Side-chain replacements in a minibinder against immunity protein Imm1

The target was immunity protein Imm1 from Saccharothrix ecbatanensis.

Target sequence: MDHTEWETMMYVGDSEFRVTQEGPHPNHQLRVSVRPAYGFAALNYMDQEDPHLTIANSYNPIRPVPDVDLIFSGSTGTVFPRTAAISIVDARSALVEWLMTRKRPSCIQWRPYDAY

Starting binder sequence: LIRVELEPSDPGSKYNLEVIEAEPIPGRKNAWRVRVRILLPDGSYLFADHRVYAATAEEAIEKAKLFHRIFLEN

Structure prediction before any mutation:
């Protein structure tokens, strides 16, 4: 890993939370990974109030897929699927929409999170 | 435990950003957890937890600030 590795988890402080055996967790959470030198980011959004799409990754429909790996979790060493890599411009638009609406951004595409 | 307070907004910043914590990640060399709080226009706070590689807390804090410049400033 190098100085461009970037794992960020965000929530708004007035969000609802859930209590688990591990403690309280926000019900709405945005994870962002960015590689500024490559111009790509990937997003994961968790919404505990949406049983259909509780956890989703950003989705880039353009082919070929970006040739970039983005860290999903530094503690487990996992990366986003490359289909999750979207432009920083689109990632910024999604972040701004999320901060205004507190809901999963509609300005980008999403796919269900899978552990494979 | 390292606690760092930021100066009031940098030139060009549109958000007040406060670094709440900057601490090494146990078991990982040159790895830092930087937690920030940003006051949003509606009076609520955005919390962000950045995990970055850096040689120092100061470098880690600068990487966290860069994230917010990329995504929150235009």
């Amino acid at each position: 890993m190098d100085h461009t590795e970037w794992e960020t988890m965000m929530y708004v402080g007035d969000s609802e939370f859930r209590v688990t055996q591990e403690g309280p967790h926000p019900n709405h959470q945005l994870r962002v990974s960015v590689r500024p030198a490559y111009g790509f980011a990937a997003l994961n959004y968790m919404d505990q109030e949406d049983p259909h799409l509780t956890i989703a990754n950003s989705y880039n429909p353009i082919r070929p897929v970006p040739d970039v790996d983005l860290i999903f979790s530094g503690s487990t060493g996992t990366v986003f699927p490359r289909t999750a890599a979207i432009s920083i411009v689109d990632a910024r638009s999604a972040l701004v929409e999320w901060l205004m609406t507190r809901k999963r951004p509609s300005c980008i595409q999403w796919r269900p999170y899978d552990a494979y | 435990l390292i606690r760092v307070e930021l100066e009031p907004s940098d030139p060009g910043s549109k958000y007040n950003l406060e670094v709440i914590e900057a601490e090494p990640i146990p078991g990982r060399k040159n790895a830092w957890r930087v937690r920030v709080r940003i006051l949003l226009p509606d009076g609520s706070y955005l919390f962000a937890d950045h995990r970055v590689y850096a040689a120092t807390a100061e470098e880690a804090i600068e990487k966290a600030k860069l994230f917010h410049r990329i995504f929150l400033e235009n």

All structures and binding effects described here were computed and would need experimental confirmation.

Round 1 replaced binder Phe47 with Val, His50 with Glu and Arg51 with Phe. On strand 4, Phe47 and Arg51 had paired with the backbone of target Tyr11 and Glu7, and His50 had hydrogen-bonded to target Thr8. The model estimated greatly diminished binding. No reliable complex emerged, but losing the Arg51 salt bridge to Glu7 may have contributed.

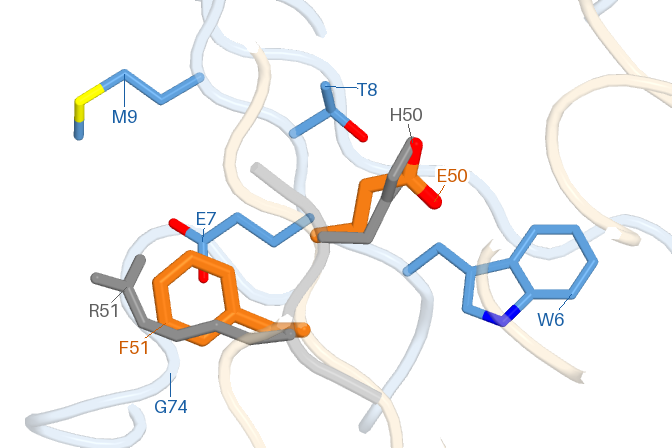
Binder Arg51 to Phe and His50 to Glu near target Glu7 and Thr8, with old side chains gray, new ones orange and target residues blue. Here and below, any dashes link polar atoms that lie close in one sampled model; the text follows the consensus of the predictions, so the two can differ.

Round 2 changed Arg28 to Ile, Lys63 to Gln, Phe67 to Asn and Asn74 to Asp. Arg28 had hydrogen-bonded to target Gly74, and helical Phe67 had rested against target Trp6, Thr8, Met10, Val32 and Val34. With these in place, predicted binding was worse. Asn67 only grazed target Thr4 and Thr8, suggesting that a small polar residue could not cover this largely hydrophobic patch.

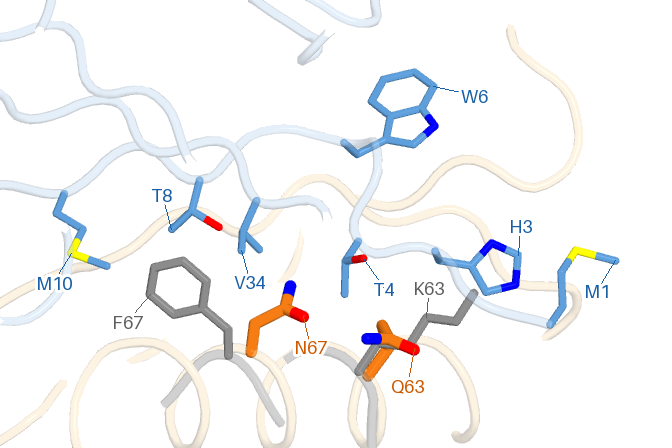
Binder Phe67 to Asn and Lys63 to Gln near target Trp6, Thr8 and Met10.

Round 3 combined Leu40 to Phe, Phe47 to Leu, Leu66 to Phe and Phe71 to Gly. The first three had touched target Leu99, Tyr11 and Trp6, respectively, while helical Phe71 had nestled among target Val32, Val34, Ala91, Arg92 and Leu95. Grafting these onto the best design so far greatly loosened its predicted grip. Its placement became uncertain, possibly because glycine left that pocket empty.

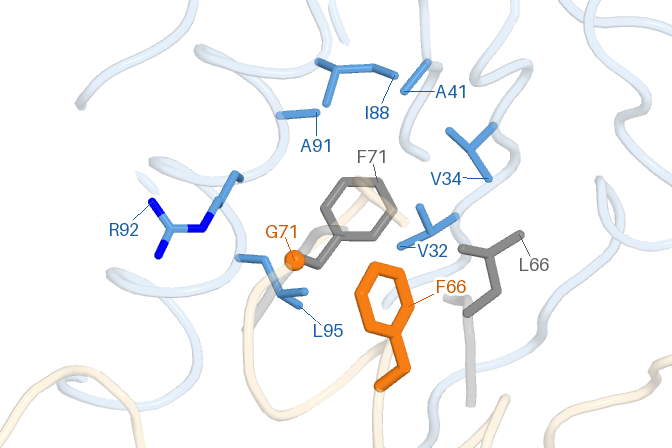
Binder Phe71 to Gly and Leu66 to Phe, with target Val32, Val34 and Leu95.

Round 4 changed Arg28 to Gln, Asp49 to Phe and Leu72 to Trp, at positions contacting target Gly74, Met9 and Leu95, respectively. Predicted affinity was maintained, and the replacements were not kept. Phe49 preserved the backbone pairing, and Trp72 additionally reached target Val96 and Leu99, a gain perhaps offset by the lost Arg28 hydrogen bond.

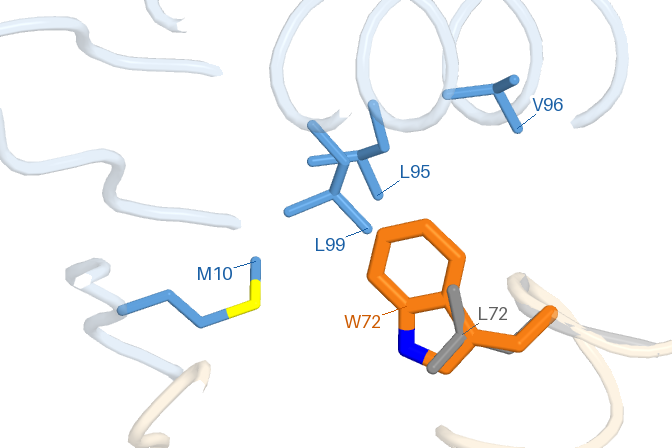
Binder Leu72 to Trp near target Leu95, Val96 and Leu99.

Round 5 changed Tyr45, a backbone partner of target Gly13, to Asn. When this was introduced, computed binding was essentially unchanged, and Tyr45 stayed. Asn45 made the same hydrogen bond, suggesting that the side chain mattered little.

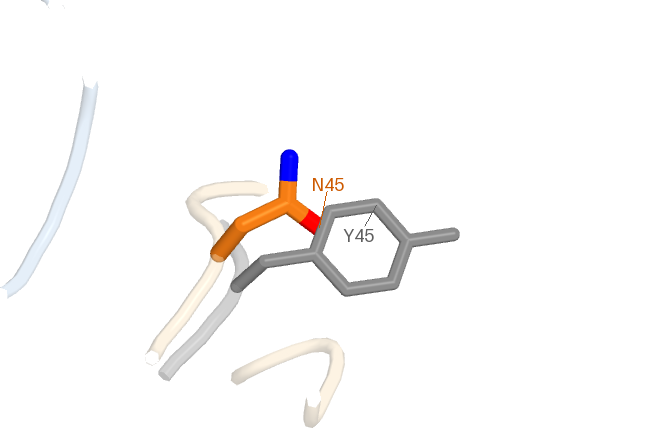
Binder Tyr45 to Asn, with no target residue close enough to draw.

Round 6 changed Val52, which lay against target Trp6, to Ile. This variant's predicted binding was on par with the best design so far, and it was set aside. Ile52 only brushed Trp6, while binder Phe67 and Leu72 lost contact with target Trp6 and Leu95, respectively. The contacts did not explain why this was tolerated.

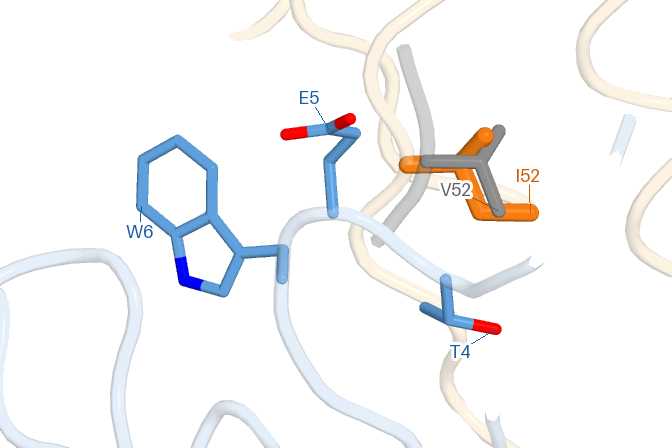
Binder Val52 to Ile near target Thr4, Glu5 and Trp6.

Round 7 combined Pro41 to Glu, Ser44 to Lys, Tyr45 to Phe and Ala54 to Gly. Only Ser44 and Tyr45 had steady partners, hydrogen-bonding to target Arg102 and Gly13. The model estimated much weaker binding. Without a dependable structure, repulsion between Lys44 and Arg102 remained only one possible cause.

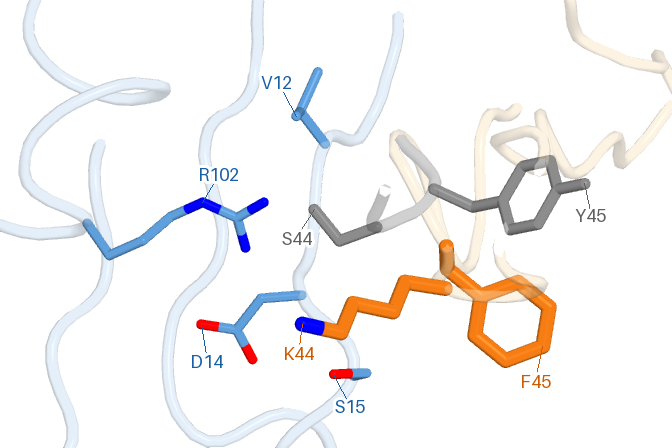
Binder Tyr45 to Phe and Ser44 to Lys near target Asp14 and Arg102.

Round 8 changed Leu72, on the helix against target Leu95, to Phe. With this in place, the binder was predicted to bind better, and Phe72 was carried forward. The ring touched both Leu95 and Leu99, probably burying more of the target's hydrophobic helix, and binder Leu46 gained contact with target Tyr11.

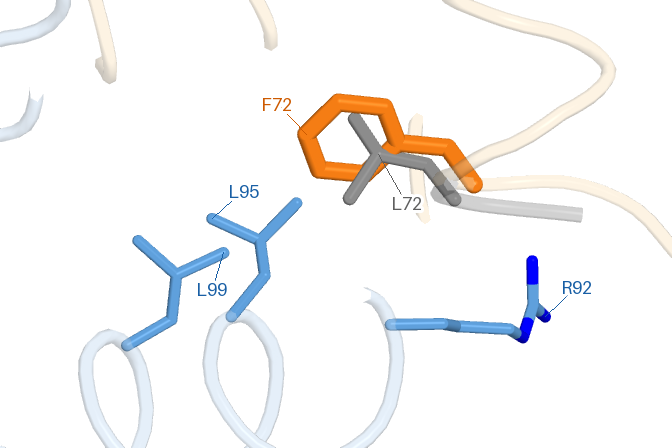
Binder Leu72 to Phe near target Leu95 and Leu99.

Round 9 combined Ile25 to Phe, Phe47 to Gln, Phe71 to Asp and Phe72 to Gln. Ile25 had no stable partner, Phe47 had covered target Tyr11, and the other rings had shared target Leu95. Adding these replacements sharply loosened the modelled grip. No trustworthy arrangement was found; burying charged Asp71 in a hydrophobic pocket would probably be costly.

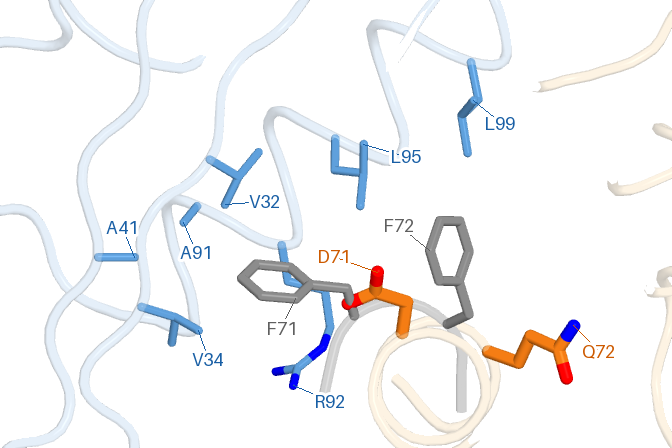
Binder Phe71 to Asp and Phe72 to Gln near target Val32, Val34 and Leu95.

Round 10 changed Ile25 to Gly, Asp49 to Phe, His50 to Asn and Tyr53 to Leu. The last three had contacted target Met9, Thr8 and, faintly, Thr4. Predicted affinity worsened greatly. Phe49 and Leu53 leaned on target Met9 and Glu5, while Asn50 kept the Thr8 hydrogen bond but lost the packing. That loss, or loop flexibility from Gly25, may have been responsible.

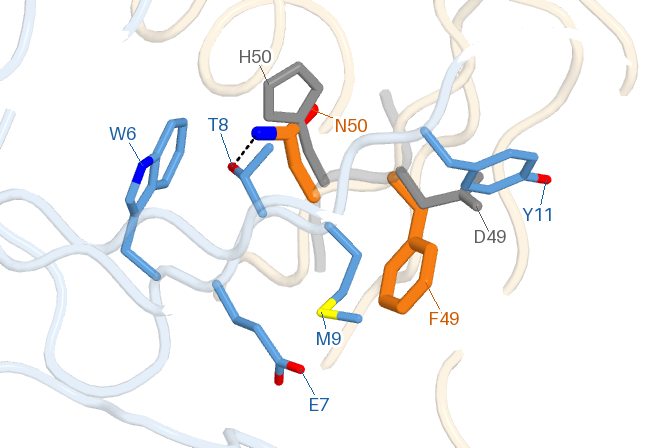
Binder Asp49 to Phe and His50 to Asn near target Thr8 and Met9.

Round 11 changed Ala48 to His, Asp49 to Ala and Phe71 to Ile. Ala48 had skimmed target Met10, Asp49 had paired with target Met9, and Phe71 had filled its pocket. When these were introduced, computed binding weakened. His48 met target Met10 and Leu99, and Ala49 paired with target Tyr11. Ile71 no longer reached target Val32, Val34 or Ala91, suggesting that hydrophobicity without sufficient reach was inadequate.

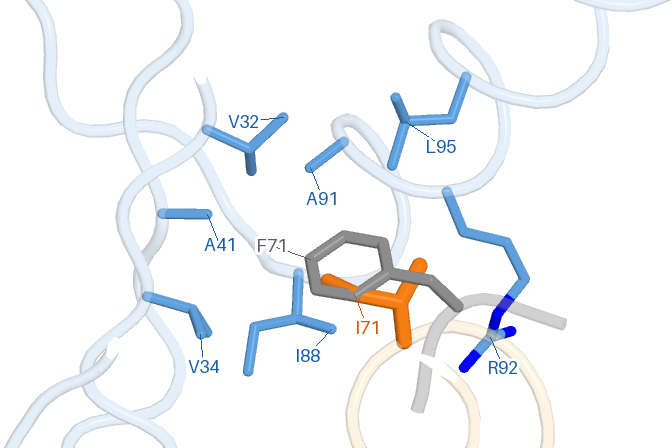
Binder Phe71 to Ile near target Val32, Val34, Arg92 and Leu95.

Round 12 combined Val19 to Gln, Asp49 to Asn, Val52 to Gln and Lys63 to Leu. Val19 had no steady contact, Asp49 had paired with target Met9, and Val52 and Lys63 had grazed the target's N-terminal segment. This variant's predicted binding was stronger, and all four replacements were kept. Asn49 preserved the pairing and Gln52 touched only lightly, but Leu63 settled against target His3 and Trp6, plausibly supplying a better nonpolar partner for those rings. Binder Tyr15 and Phe72 also gained contact with target Leu99 and Met10, respectively.

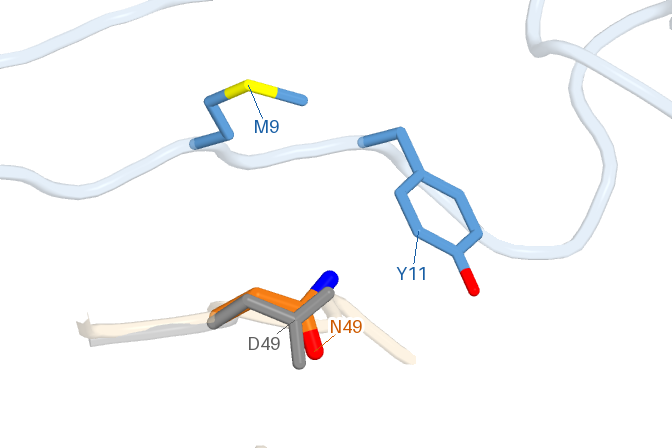
Binder Asp49 to Asn near target Met9 and Tyr11.

Round 13 changed Tyr15 to Met, Leu40 to Tyr, Phe72 to Gln and Glu73 to Asn. The first three had surrounded target Leu99, and the Glu73 backbone had hydrogen-bonded to target Arg92. The model estimated a large loss of binding. Although Asn73 reached target Val96, none of the new residues pressed against Leu99, so lost hydrophobic cover was a likely cause.

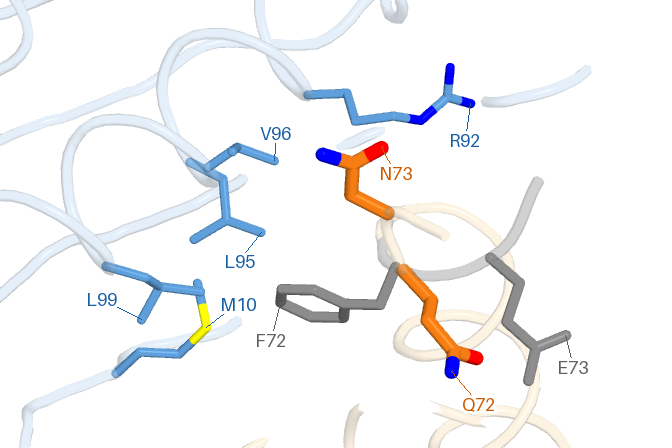
Binder Phe72 to Gln and Glu73 to Asn near target Arg92, Val96 and Leu99.

Round 14 changed Asn49 to Val, Arg51 to Glu and Phe72 to Leu. The first two had paired with target Met9 and Glu7, and Phe72 had touched target Met10, Leu95 and Leu99. With these in place, expected binding was about the same, and none was kept. Leu72 retained only Leu95, and Glu51 sat near the like-charged Glu7. Both backbone pairings survived and perhaps mattered more than the side chains.

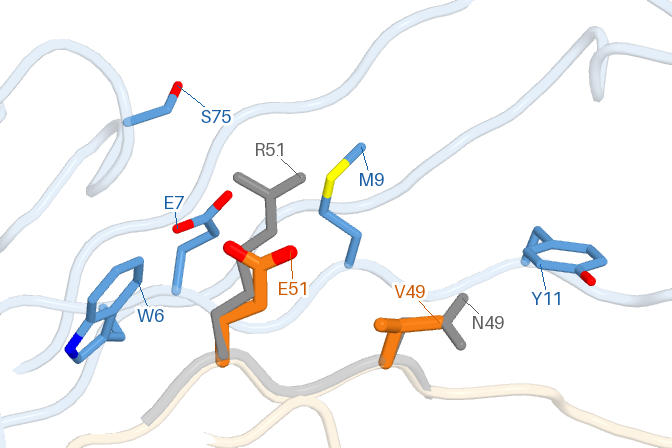
Binder Arg51 to Glu and Asn49 to Val near target Glu7 and Met9.

Round 15 tested Phe72 to Leu alone, removing the ring beside target Met10, Leu95 and Leu99. This reversion left the predicted grip essentially unchanged, and Phe72 stayed. Leu72 again touched only Leu95. The advantage in round 8 therefore seemed to depend on context, possibly because binder Tyr15 now also covered Leu99.

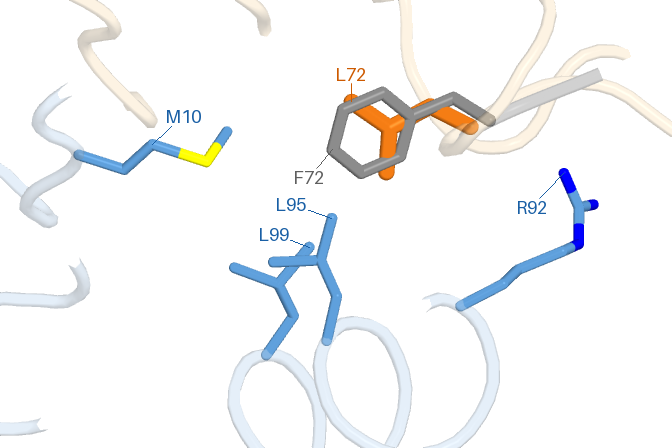
Binder Phe72 to Leu near target Met10, Leu95 and Leu99.

Round 16 combined Phe47 to Val, Gln52 to Asn and Phe71 to Gln. Phe47 had covered target Tyr11 and Gly13, Gln52 had brushed target Glu5 and Trp6, and Phe71 had occupied its pocket. Predicted affinity fell steeply. Asn52 lay against Trp6, but Val47 lost Gly13 and Gln71 retained only target Leu95. Vacating the pocket again seemed a likely contributor.

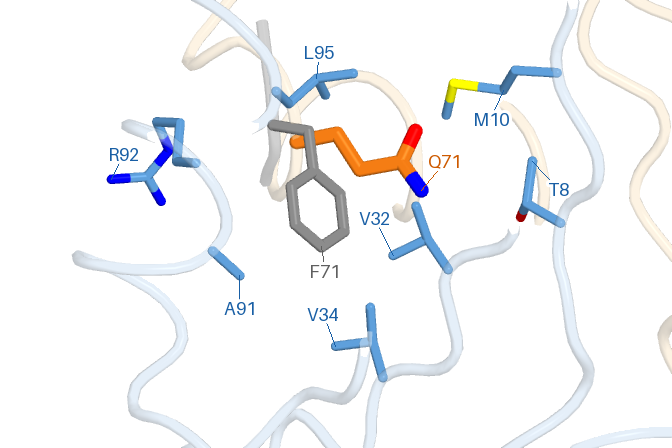
Binder Phe71 to Gln near target Val32, Val34 and Leu95.

Round 17 changed Tyr15 to Phe, Arg28 to Glu and Ala31 to His. Tyr15 had rested on target Leu99, Arg28 had skimmed target Gly74 and Ser75, and Ala31 had no steady partner. When these were introduced, computed binding improved, and all were kept. Glu28 and His31 made no lasting contact, whereas Phe15 spread across target Val96, Leu99 and Met100, suggesting that removing the hydroxyl suited this nonpolar surface. Binder Pro41 also reached Met100, and Gln52 and Leu63 gained hydrogen bonds to target Glu5 and Trp6.

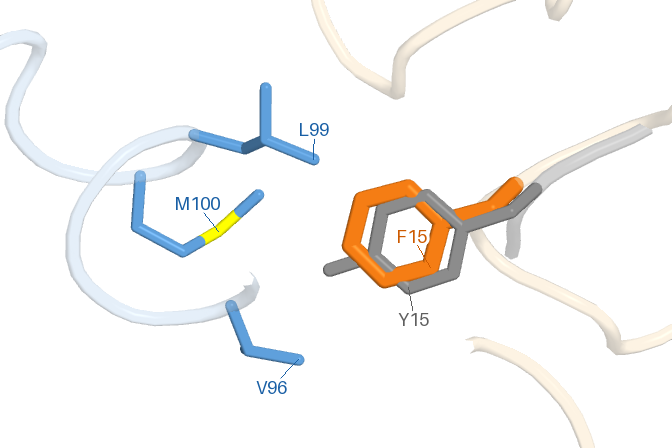
Binder Tyr15 to Phe near target Val96, Leu99 and Met100.

The round 17 design was the best overall, with far stronger predicted binding than the start and a confidently modelled interface. It had acquired Phe15, Gln19, Glu28, His31, Asn49, Gln52, Leu63 and Phe72.

Final binder sequence: LIRVELEPSDPGSKFNLEQIEAEPIPGEKNHWRVRVRILLPDGSYLFANHRQYAATAEEAIELAKLFHRIFFEN

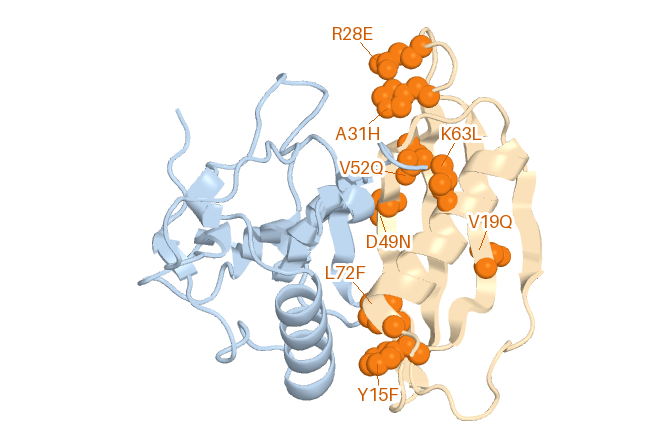
The final complex, with the target pale blue, the binder pale orange and side chains differing from the start as orange spheres.

Overall, the predictions favored a binder strand paired with target Glu7, Met9, Tyr11 and Gly13. Binder positions 45, 49 and 51 tolerated other side chains, whereas every variant lacking Phe47 or His50 fared far worse. On the binder helix, they favored aromatic rings at 67 and 71 against target Val32 and Val34, leucine at 63 beside target Trp6, and Phe or Leu at 72. Nonpolar Phe15, Leu40 and Leu46 covered target Leu99, while Asp42 and Ser44 gave target Arg102 an acidic partner and a hydrogen bond. The predictions disfavored small or polar residues at 67 and 71, glutamine at 72 and possibly positive charge at 44, although these preferences were inferred from combined replacements.